# Mutating an antibody Fv against an Alteromonas YqcC family protein

The target, a YqcC family protein from Alteromonas: MVNQVYQDMASAIETLVLLMDNEGLWPSTNSTDAEPSETALRSQVPFALDTMGFESWLAYVFIPKMKHILSAQMPIPSMSITPAAEQYFTQAPPAILDQLKTIDGLSSKANLNE

The starting Fv: VH: EVQLVESGGGLVQPGGSLRLSCAASGFTVSKHGMHWVRQAPGKGLEWVGWIRLSAGSIDYADSVKGRFTISADTSKNTAYLQMNSLRAEDTAVYYCARTYGGIDYWGQGTLVTVSS VL: DIQMTQSPSSLSASVGDRVTITCRASQDISSILAWYQQKPGKAPKLLIYSASSLQSGVPSRFSGSGSGTDFTLTISSLQPEDFATYYCQQNNKLPLTFGQGTKVEIK

This is the structural model for those sequences.
Amino acid sequence: MVNQVYQDMASAIETLVLLMDNEGLWPSTNSTDAEPSETALRSQVPFALDTMGFESWLAYVFIPKMKHILSAQMPIPSMSITPAAEQYFTQAPPAILDQLKTIDGLSSKANLNE
Amino acid sequence: EVQLVESGGGLVQPGGSLRLSCAASGFTVSKHGMHWVRQAPGKGLEWVGWIRLSAGSIDYADSVKGRFTISADTSKNTAYLQMNSLRAEDTAVYYCARTYGGIDYWGQGTLVTVSS
Amino acid sequence: DIQMTQSPSSLSASVGDRVTITCRASQDISSILAWYQQKPGKAPKLLIYSASSLQSGVPSRFSGSGSGTDFTLTISSLQPEDFATYYCQQNNKLPLTFGQGTKVEIK
């Protein structure tokens, strides 16, 4: 049941981790940043914008959720992250924006094949 | 102050095993990408692998995949490189390093010599 | 794997000279490239990250430029302490890869 879309998404998520880490954008590498509280992680606002920055949402909400979905072979959700990144991720490196576009495209592919 | 101190290098026979340690201070290993990079005598730098524990990410260079294992112990703030099935071409100084922007802090290195 | 090719492999220059080292990636790495300095018997030291960002504590005579596949490290006025080997490294995709190095010798 493992198909190419699951393998491609797993690789895409690991590339996002690498890019965020290597660009110094992973929030936990900044000694002054705190990890989000349990309450912040349970935000019902899209992308948790009321409780954390977009970088923190990627690191603490999106990436862990996607890794769980992929490891448990759960359905890949339909998603469109790039527009929010363009609006809220100030001065994101082009490589990270391109990677988010790739992830959005893979989620579309996964949902067309259902 | 950020510090990385490698230990555990030494002389080992081909086919043997060795475990390197990278003790960190001034930051938490689970919250940074931690890399192992090696340099054979008189040669350039070669990436060995990495762990980003908070993200659940681990990967290896093809030359060591299946033989080397990277891990970390958060209670000791230490990363490890377990090297099995060692070969002569694994002879090198092994550096541990962390990522922030680039690989911004390196340990002093520990020499591993694989020889009969 | 992304191959990184440095040029030249070695050079000799006088104190005060402008030195340029180039690095070419075998495929597009955006601007996700670092430069390191290594002196004999020492660990490498980060000079430049993200192609052009100067690491804290590095003298301003060092600068980096480029994007895509072609990158340059420049030392605007070479100093005696700049005798070292310089490496580029791509951080865009695993496995991380280094150039073969450029040895800078002071005449």
């Amino acid at each position: 049941m493992v198909n190419q879309v699951y393998q491609d998404m797993a690789s895409a998520i690991e590339t996002l981790v690498l890019l965020m880490d290597n660009e110094g954008l992973w929030p936990s590498t900044n000694s002054t940043d705190a990890e989000p509280s349990e309450t912040a992680l349970r935000s019902q606002v899209p992308f948790a914008l009321d409780t954390m920055g977009f970088e923190s949402w990627l690191a603490y909400v999106f990436i862990p959720k996607m890794k769980h979905i992929l490891s448990a072979q759960m359905p890949i959700p339909s998603m469109s992250i790039t527009p929010a990144a363009e609006q809220y991720f100030t001065q994101a490196p082009p490589a990270i924006l391109d990677q988010l576009k790739t992830i959005d495209g893979l989620s579309s592919k996964a949902n067309l094949n259902e | 102050e950020v510090q990385l101190v490698e230990s555990g290098g030494g002389l080992v026979q081909p086919g043997g095993s060795l475990r390197l340690s990278c003790a960190a201070s001034g930051f938490t290993v689970s919250k940074h990408g931690m890399h192992w990079v090696r340099q054979a005598p008189g040669k350039g730098l070669e990436w060995v692998g990495w762990i980003r524990l908070s993200a659940g990410s681990i990967d290896y260079a093809d030359s060591v995949k299946g033989r080397f294992t990277i891990s970390a112990d958060t209670s000791k703030n230490t990363a490890y490189l377990q090297m099995n099935s060692l070969r002569a071409e694994d002879t090198a100084v092994y550096y541990c390093a962390r990522t922030y922007g680039g690989i911004d802090y390196w340990g002093q290195g520990t020499l591993v010599t694989v020889s009969s | 794997d992304i191959q990184m090719t440095q040029s030249p492999s070695s050079l000799s220059a006088s104190v005060g000279d402008r030195v340029t080292i180039t690095c070419r990636a075998s495929q597009d790495i955006s601007s996700i490239l670092a430069w390191y300095q290594q002196k004999p018997g020492k660990a490498p030291k980060l000079l430049i990250y993200s192609a052009s960002s100067l690491q804290s504590g590095v003298p301003s005579r060092f600068s980096g430029s480029g994007s895509g596949t072609d990158f340059t490290l420049t030392i605007s006025s070479l100093q005696p302490e700049d005798f070292a080997t310089y490496y580029c490294q791509q951080n865009n995709k695993l496995p991380l890869t280094f150039g073969q190095g450029t040895k800078v010798e002071i005449k």

Binder residues are labelled HC (heavy chain) or LC (light chain) and numbered sequentially along each chain; unlabelled residues belong to the target. All structures and outcomes were computed, and none was confirmed by experiment.

## The site

The starting Fv lay across a target helix and the following loop. On the helix, HC Trp50, LC Leu94 and LC Leu96 covered Leu18, while Asp21 formed a salt bridge with HC Arg52 and a hydrogen bond with the HC Gly33 backbone. LC Asn91 bonded to Asn22. Further out, CDR-H2 reached Glu14, Trp26 and Lys67, and CDR-L1 reached Ala95.

## HC p.Ala55Asp, HC p.Tyr100His and LC p.Ile32Asn

In this mutant, the predicted interaction with the target was weakened. In the parent, HC Ala55 had rested against Val17 and Trp26, HC Tyr100 against Gly24 and Thr29, and LC Ile32 against Leu19 and Ala95. More polar replacements may have suited these largely nonpolar contacts poorly, but no reliable pose emerged. The starting design remained the parent.

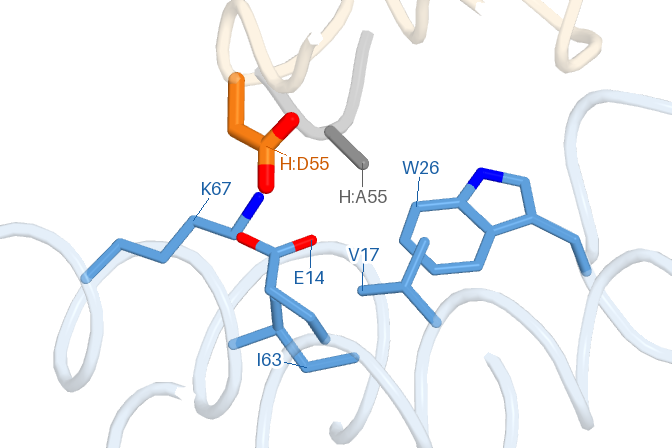
HC p.Ala55Asp on the parent's pose, with the old side chain gray, the new one orange, and target residues including Val17, Trp26 and Lys67 blue. The close-ups each come from a single predicted structure, whose polar contacts are dashed; the text goes by what most predictions agree on, which may be fewer bonds.

## HC p.Tyr100Arg and LC p.Ser30Tyr

Scored against the parent, this mutant was predicted to bind better. LC Ser30 had only grazed Ala95, whereas the longer tyrosine lay against Ala95 and Asp98 and hydrogen-bonded to the latter. HC Arg100 found no lasting partner. HC Thr99 traded packing on Asn22 for a bond to Asp21, and LC Ile32 loosened from Ala95. The tyrosine's reach plausibly helped, although neither mutation was tested alone. Both were carried forward.

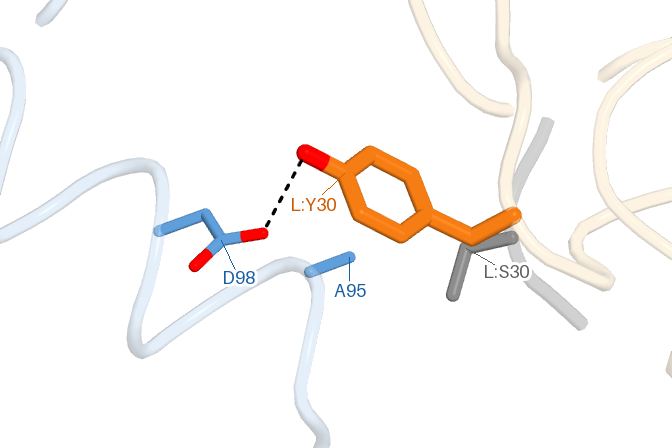
LC p.Ser30Tyr beside Ala95 and Asp98.

## HC p.His32Val and LC p.Ile32Leu

Computed affinity after these mutations stood about level with the parent's. HC Val32 gave up a marginal contact with Thr29, while LC Leu32 settled against Glu23, which isoleucine had only brushed. Both positions seemed peripheral, and neither mutation was kept.

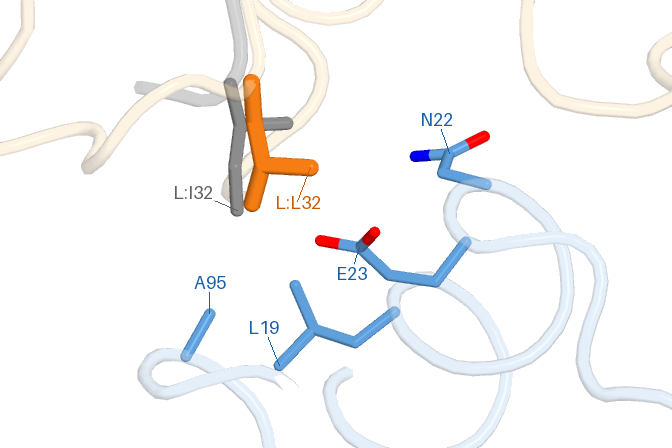
LC p.Ile32Leu among Leu19, Asn22, Glu23 and Ala95.

## HC p.Gly101Arg and LC p.Lys93Arg

Predicted binding by this mutant surpassed the parent's. HC Arg101 made a backbone-to-backbone hydrogen bond with Asn22, which glycine had scarcely reached, suggesting a change in how the loop sat. LC Arg93 replaced lysine's faint contacts with packing against Thr15 and a hydrogen bond to Gln99. Either could have contributed, and both joined the parent.

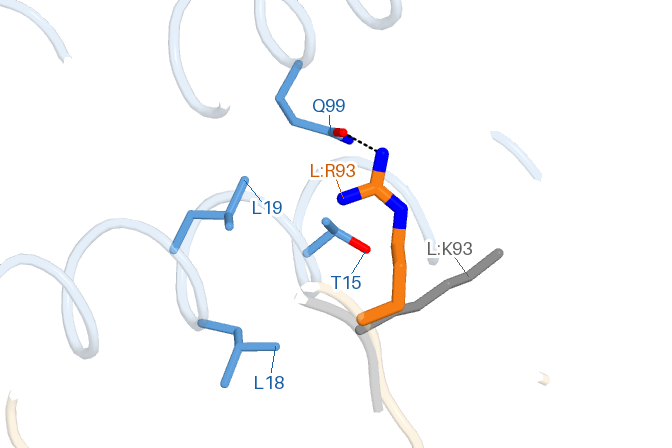
LC p.Lys93Arg near Thr15, Leu18 and Gln99.

## HC p.Arg52Ser, LC p.Tyr30Asp and LC p.Leu94Tyr

Versus the parent, this mutant was predicted to bind far worse, and it was discarded. It could not be placed reliably. Serine could not preserve the HC Arg52 salt bridge to Asp21, LC Asp30 may have repelled Asp98, and LC Tyr94 may have crowded Leu18.

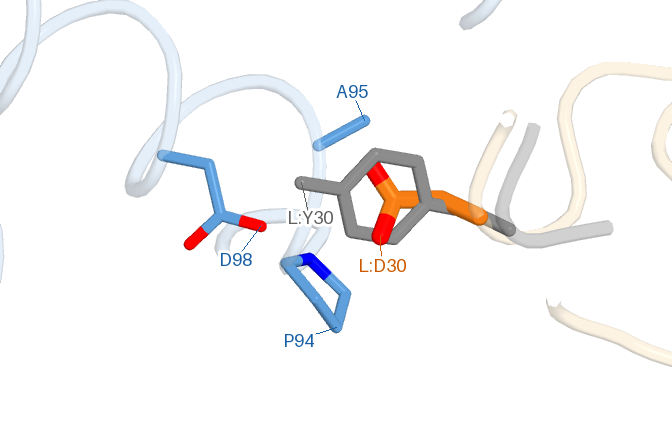
LC p.Tyr30Asp with Pro94, Ala95 and Asp98.

## HC p.Gly33Ala, HC p.Ser57Thr and HC p.Arg100Tyr

In this mutant, the modelled interaction was roughly preserved. HC Ala33 lost the backbone bond to Asp21, while HC Tyr100 gained packing against Thr29. HC Thr57 still bonded to Lys67 but now merely leaned on Glu14, which gained a bond from HC Trp50 and a like-charged neighbour in HC Asp59. Gains and losses may have cancelled, and the parent stayed.

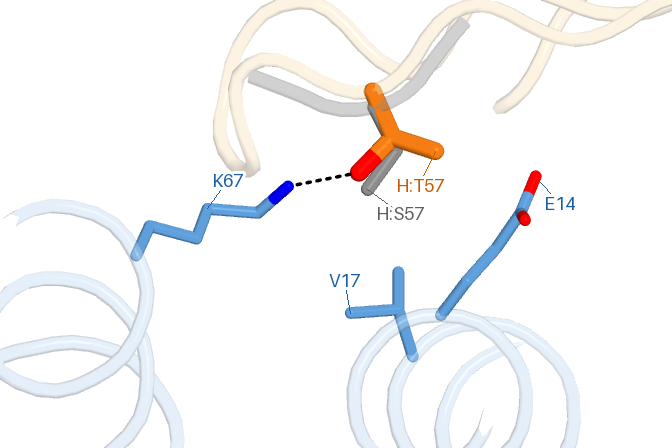
HC p.Ser57Thr near Glu14, Val17 and Lys67.

## HC p.Lys31Arg, HC p.Ser57Ala and HC p.Thr99Asp

When this mutant was compared with the parent, its predicted binding was judged far worse. HC Arg31 gained contact with Ser28, but HC Ala57, lacking a hydroxyl, lost the bonds to Glu14 and Lys67. HC Asp99 replaced a hydrogen bond to Asp21 with a probably repulsive negative charge, and the HC Gly33 bond also disappeared. Nothing was kept.

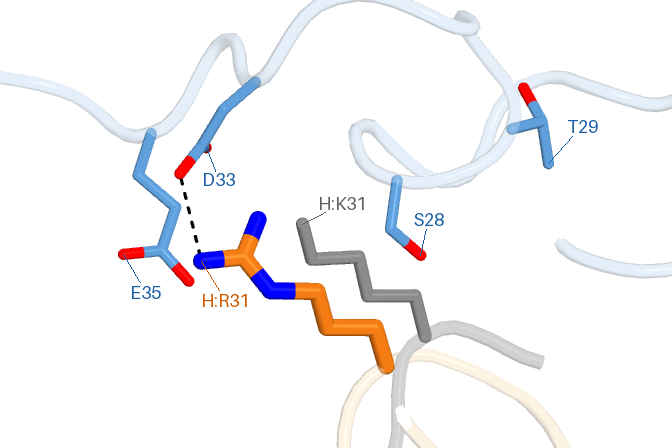
HC p.Lys31Arg beside Ser28 and Thr29.

## HC p.Arg100Tyr and HC p.Ile103Leu

Expected affinity after this pair stood about level with the parent's. HC Tyr100 regained packing against Gly24 and Thr29, while HC position 103 made no stable contact with either side chain. A ring on this loop apparently offered little advantage here, and the parent was unchanged.

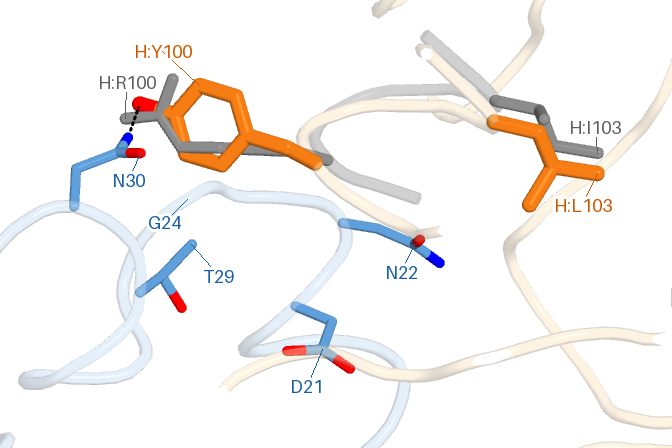
HC p.Arg100Tyr and HC p.Ile103Leu with Asp21, Gly24 and Thr29.

## HC p.Arg52Lys, HC p.Thr99Gly and HC p.Arg100Phe

Modelled binding by this mutant surpassed the parent's. HC Lys52 lost contact with Val17 but kept the Asp21 salt bridge, and HC Phe100 covered Gly24 and Thr29. HC Gly99 gave up threonine's bond to Asp21, while Asn22 gained a bond from the HC Gly102 backbone and lost one from the LC Asn91 backbone. Glycine's flexibility may have let CDR-H3 settle, though the three effects were not separated. All were carried forward.

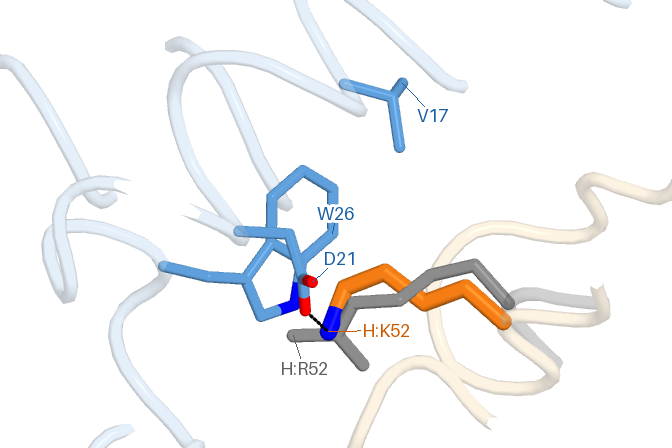
HC p.Arg52Lys near Val17, Asp21 and Trp26.

## HC p.Gly33His and LC p.Tyr30Leu

Versus the new parent, this mutant was expected to bind far worse, and it was dropped. Its pose was uncertain. Histidine may have blocked the close approach of the HC Gly33 backbone to Asp21, and leucine had no hydroxyl to offer Asp98.

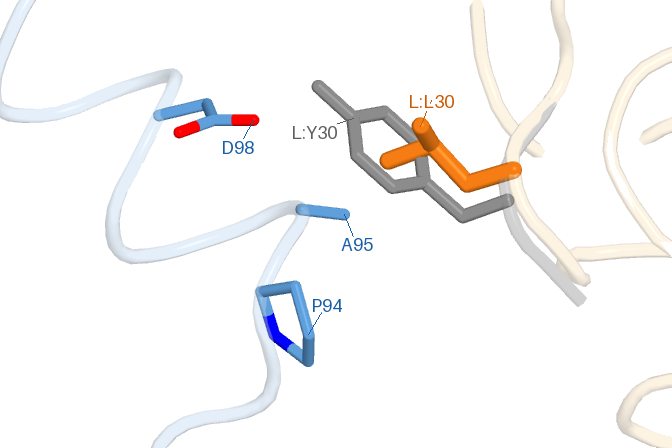
LC p.Tyr30Leu on the parent's pose, with Pro94, Ala95 and Asp98.

## HC p.His32Tyr, HC p.Gly56Glu and HC p.Gly99Lys

In this mutant, the computed interaction was weakened. HC Tyr32 packed against Thr29, HC Glu56 kept the backbone bond to Lys67, and HC Lys99 added a salt bridge to Asp21 and a bond to Asn22. LC Asn91 and LC Arg93 also gained bonds. However, HC Gly33, HC Arg101 and HC Gly102 lost their backbone bonds to Asp21 or Asn22, perhaps outweighing those additions. The parent was retained.

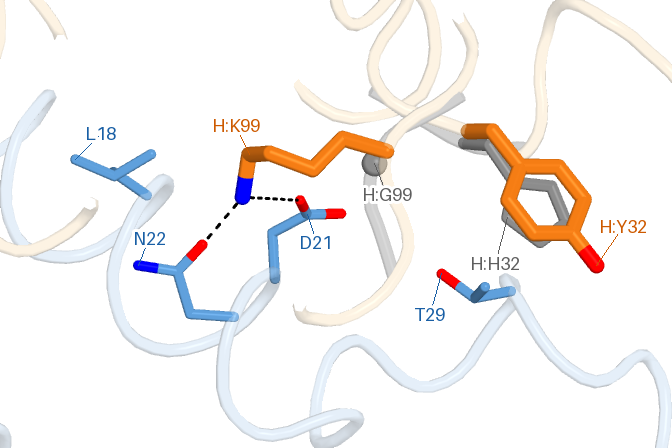
HC p.Gly99Lys and HC p.His32Tyr with Asp21, Asn22 and Thr29.

## HC p.Gly33Lys, HC p.Ser54Val and HC p.Gly102Ala

Scored against the parent, this mutant had far worse predicted binding and was set aside. No dependable pose resulted. The two glycines had offered backbone bonds to Asp21 and Asn22, which added bulk may have disrupted, and valine's side chain could not replace the HC Ser54 hydrogen bond to Trp26.

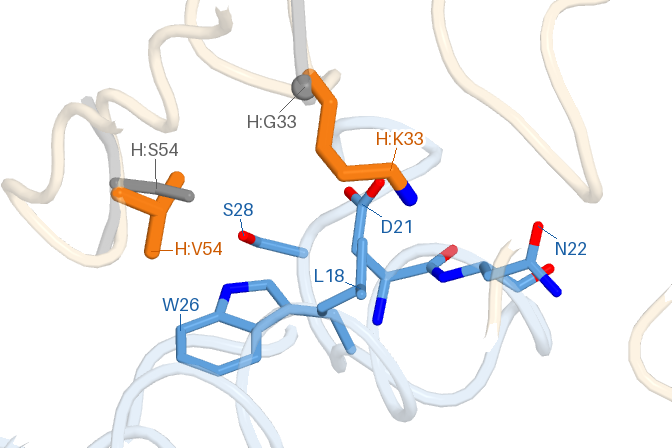
HC p.Ser54Val and HC p.Gly33Lys on the parent's pose, near Asp21 and Trp26.

## HC p.Gly33Ala and LC p.Arg93Lys

Predicted affinity after these mutations stood far below the parent's, and neither was kept. The pose was unresolved, and the old contacts did not explain so large a drop: LC Arg93 had only skimmed Thr15 and Leu18, and HC Ala33 had been tolerated in an earlier combination. Perhaps this parent depended more on the HC Gly33 bond to Asp21.

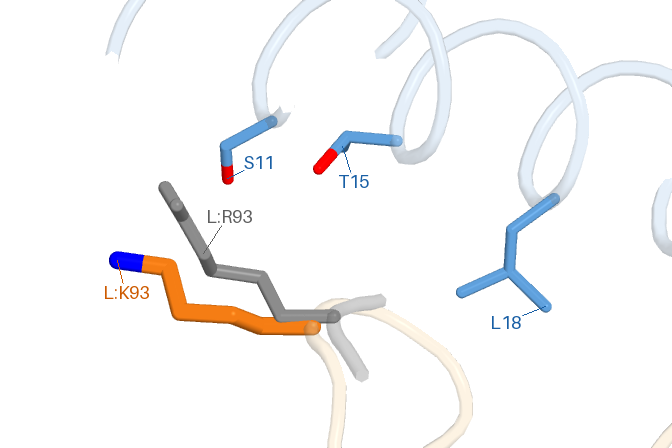
LC p.Arg93Lys on the parent's pose, near Thr15 and Leu18.

## HC p.Gly56Pro, HC p.Arg101Val and LC p.Asn91Trp

Computed binding by this mutant trailed far behind the parent's, so the parent stayed. No trustworthy pose was found. Proline and branched valine may have distorted backbones that had bonded to Lys67 and Asn22, respectively, while tryptophan put a large ring where LC Asn91 had held Asn22.

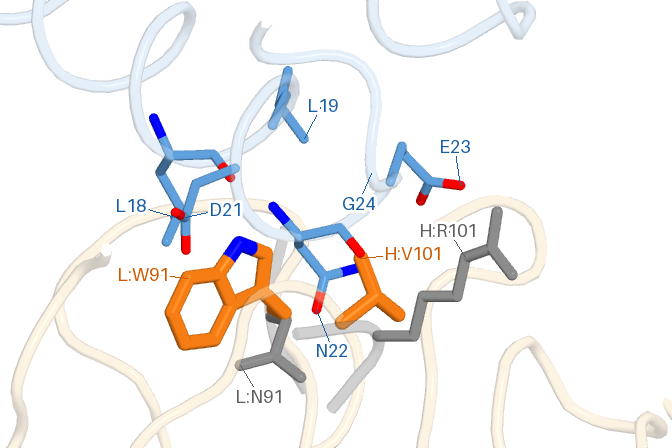
LC p.Asn91Trp and HC p.Arg101Val on the parent's pose, around Asp21, Asn22 and Glu23.

## LC p.Tyr30Trp and LC p.Leu96Tyr

Versus the parent, this pair was predicted to bind far worse and was not adopted. LC Tyr30 had fitted against Pro94, Ala95 and Asp98, and LC Leu96 against Leu18. Larger side chains may have overfilled either spot, though no reliable pose showed this.

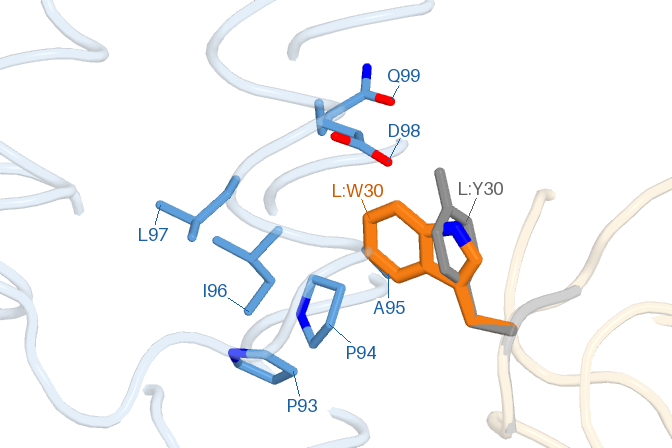
LC p.Tyr30Trp on the parent's pose, beside Pro94, Ala95 and Asp98.

## HC p.Gly102Met and LC p.Asn91Asp

In this mutant, the predicted interaction was greatly weakened, and the parent stood. Both original residues had hydrogen-bonded to Asn22. The new arrangement was uncertain, but methionine's bulk or a partly buried aspartate could have disturbed that polar network.

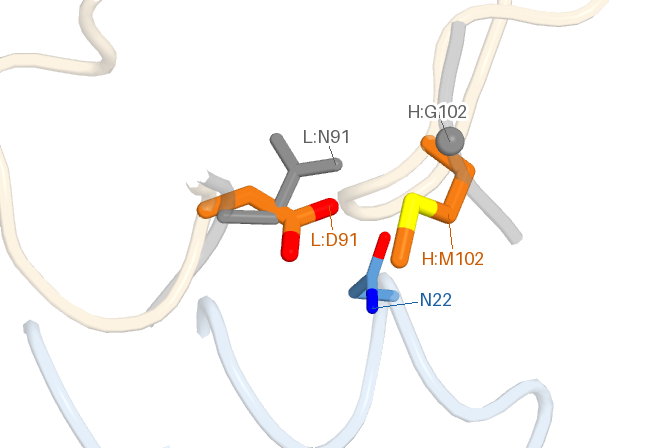
LC p.Asn91Asp and HC p.Gly102Met on the parent's pose, with Asn22.

## LC p.Tyr30Ser, LC p.Leu94Phe and LC p.Leu96Lys

Against the parent, this mutant's modelled binding was judged far worse, and it was rejected. It had no well-defined pose. Serine probably fell short of Asp98, while the two leucines covering Leu18 gave way to a bulkier ring and a charge ill suited to nonpolar packing.

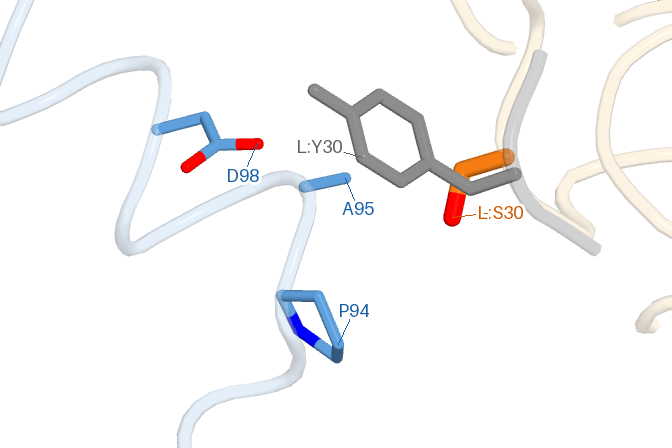
LC p.Tyr30Ser on the parent's pose, near Pro94, Ala95 and Asp98.

## The resulting design and the target's preferences

The best design combined HC p.Arg52Lys, HC p.Thr99Gly, HC p.Tyr100Phe, HC p.Gly101Arg, LC p.Ser30Tyr and LC p.Lys93Arg. It was predicted to bind far better than the start, with moderate confidence in its interface.

Its sequence: VH: EVQLVESGGGLVQPGGSLRLSCAASGFTVSKHGMHWVRQAPGKGLEWVGWIKLSAGSIDYADSVKGRFTISADTSKNTAYLQMNSLRAEDTAVYYCARGFRGIDYWGQGTLVTVSS VL: DIQMTQSPSSLSASVGDRVTITCRASQDIYSILAWYQQKPGKAPKLLIYSASSLQSGVPSRFSGSGSGTDFTLTISSLQPEDFATYYCQQNNRLPLTFGQGTKVEIK

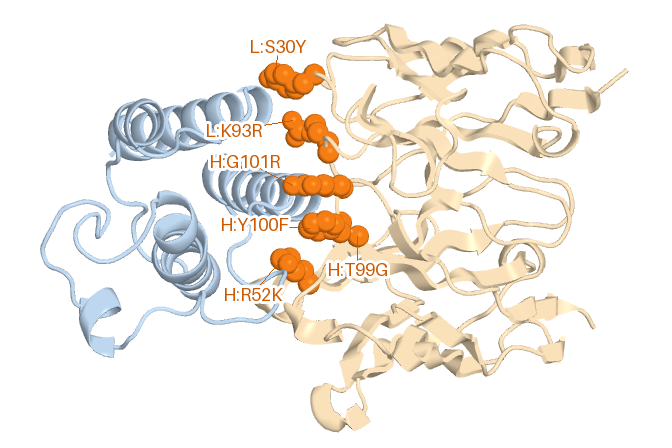
The final complex, with the target pale blue, the binder pale orange and side chains differing from the start as orange spheres.

The predictions favored close polar contact with Asp21 and Asn22: a positive side chain at HC 52, asparagine at LC 91, and backbone bonds from HC Gly33, HC Arg101 and HC Gly102. Around this centre, they favored HC Trp50 and leucines at LC 94 and 96 over Leu18, small CDR-H2 residues with hydroxyls at HC 54 and 57, and tyrosine at LC 30 reaching Asp98. HC 100 was more permissive, accepting arginine, tyrosine or phenylalanine.

They disfavored new acidic residues near Asp21, Asn22 or Asp98, charge or extra bulk against Leu18, and side chains that displaced backbone bonds, even when a salt bridge was gained. Because every mutant combined mutations, these preferences for single positions remained inferences.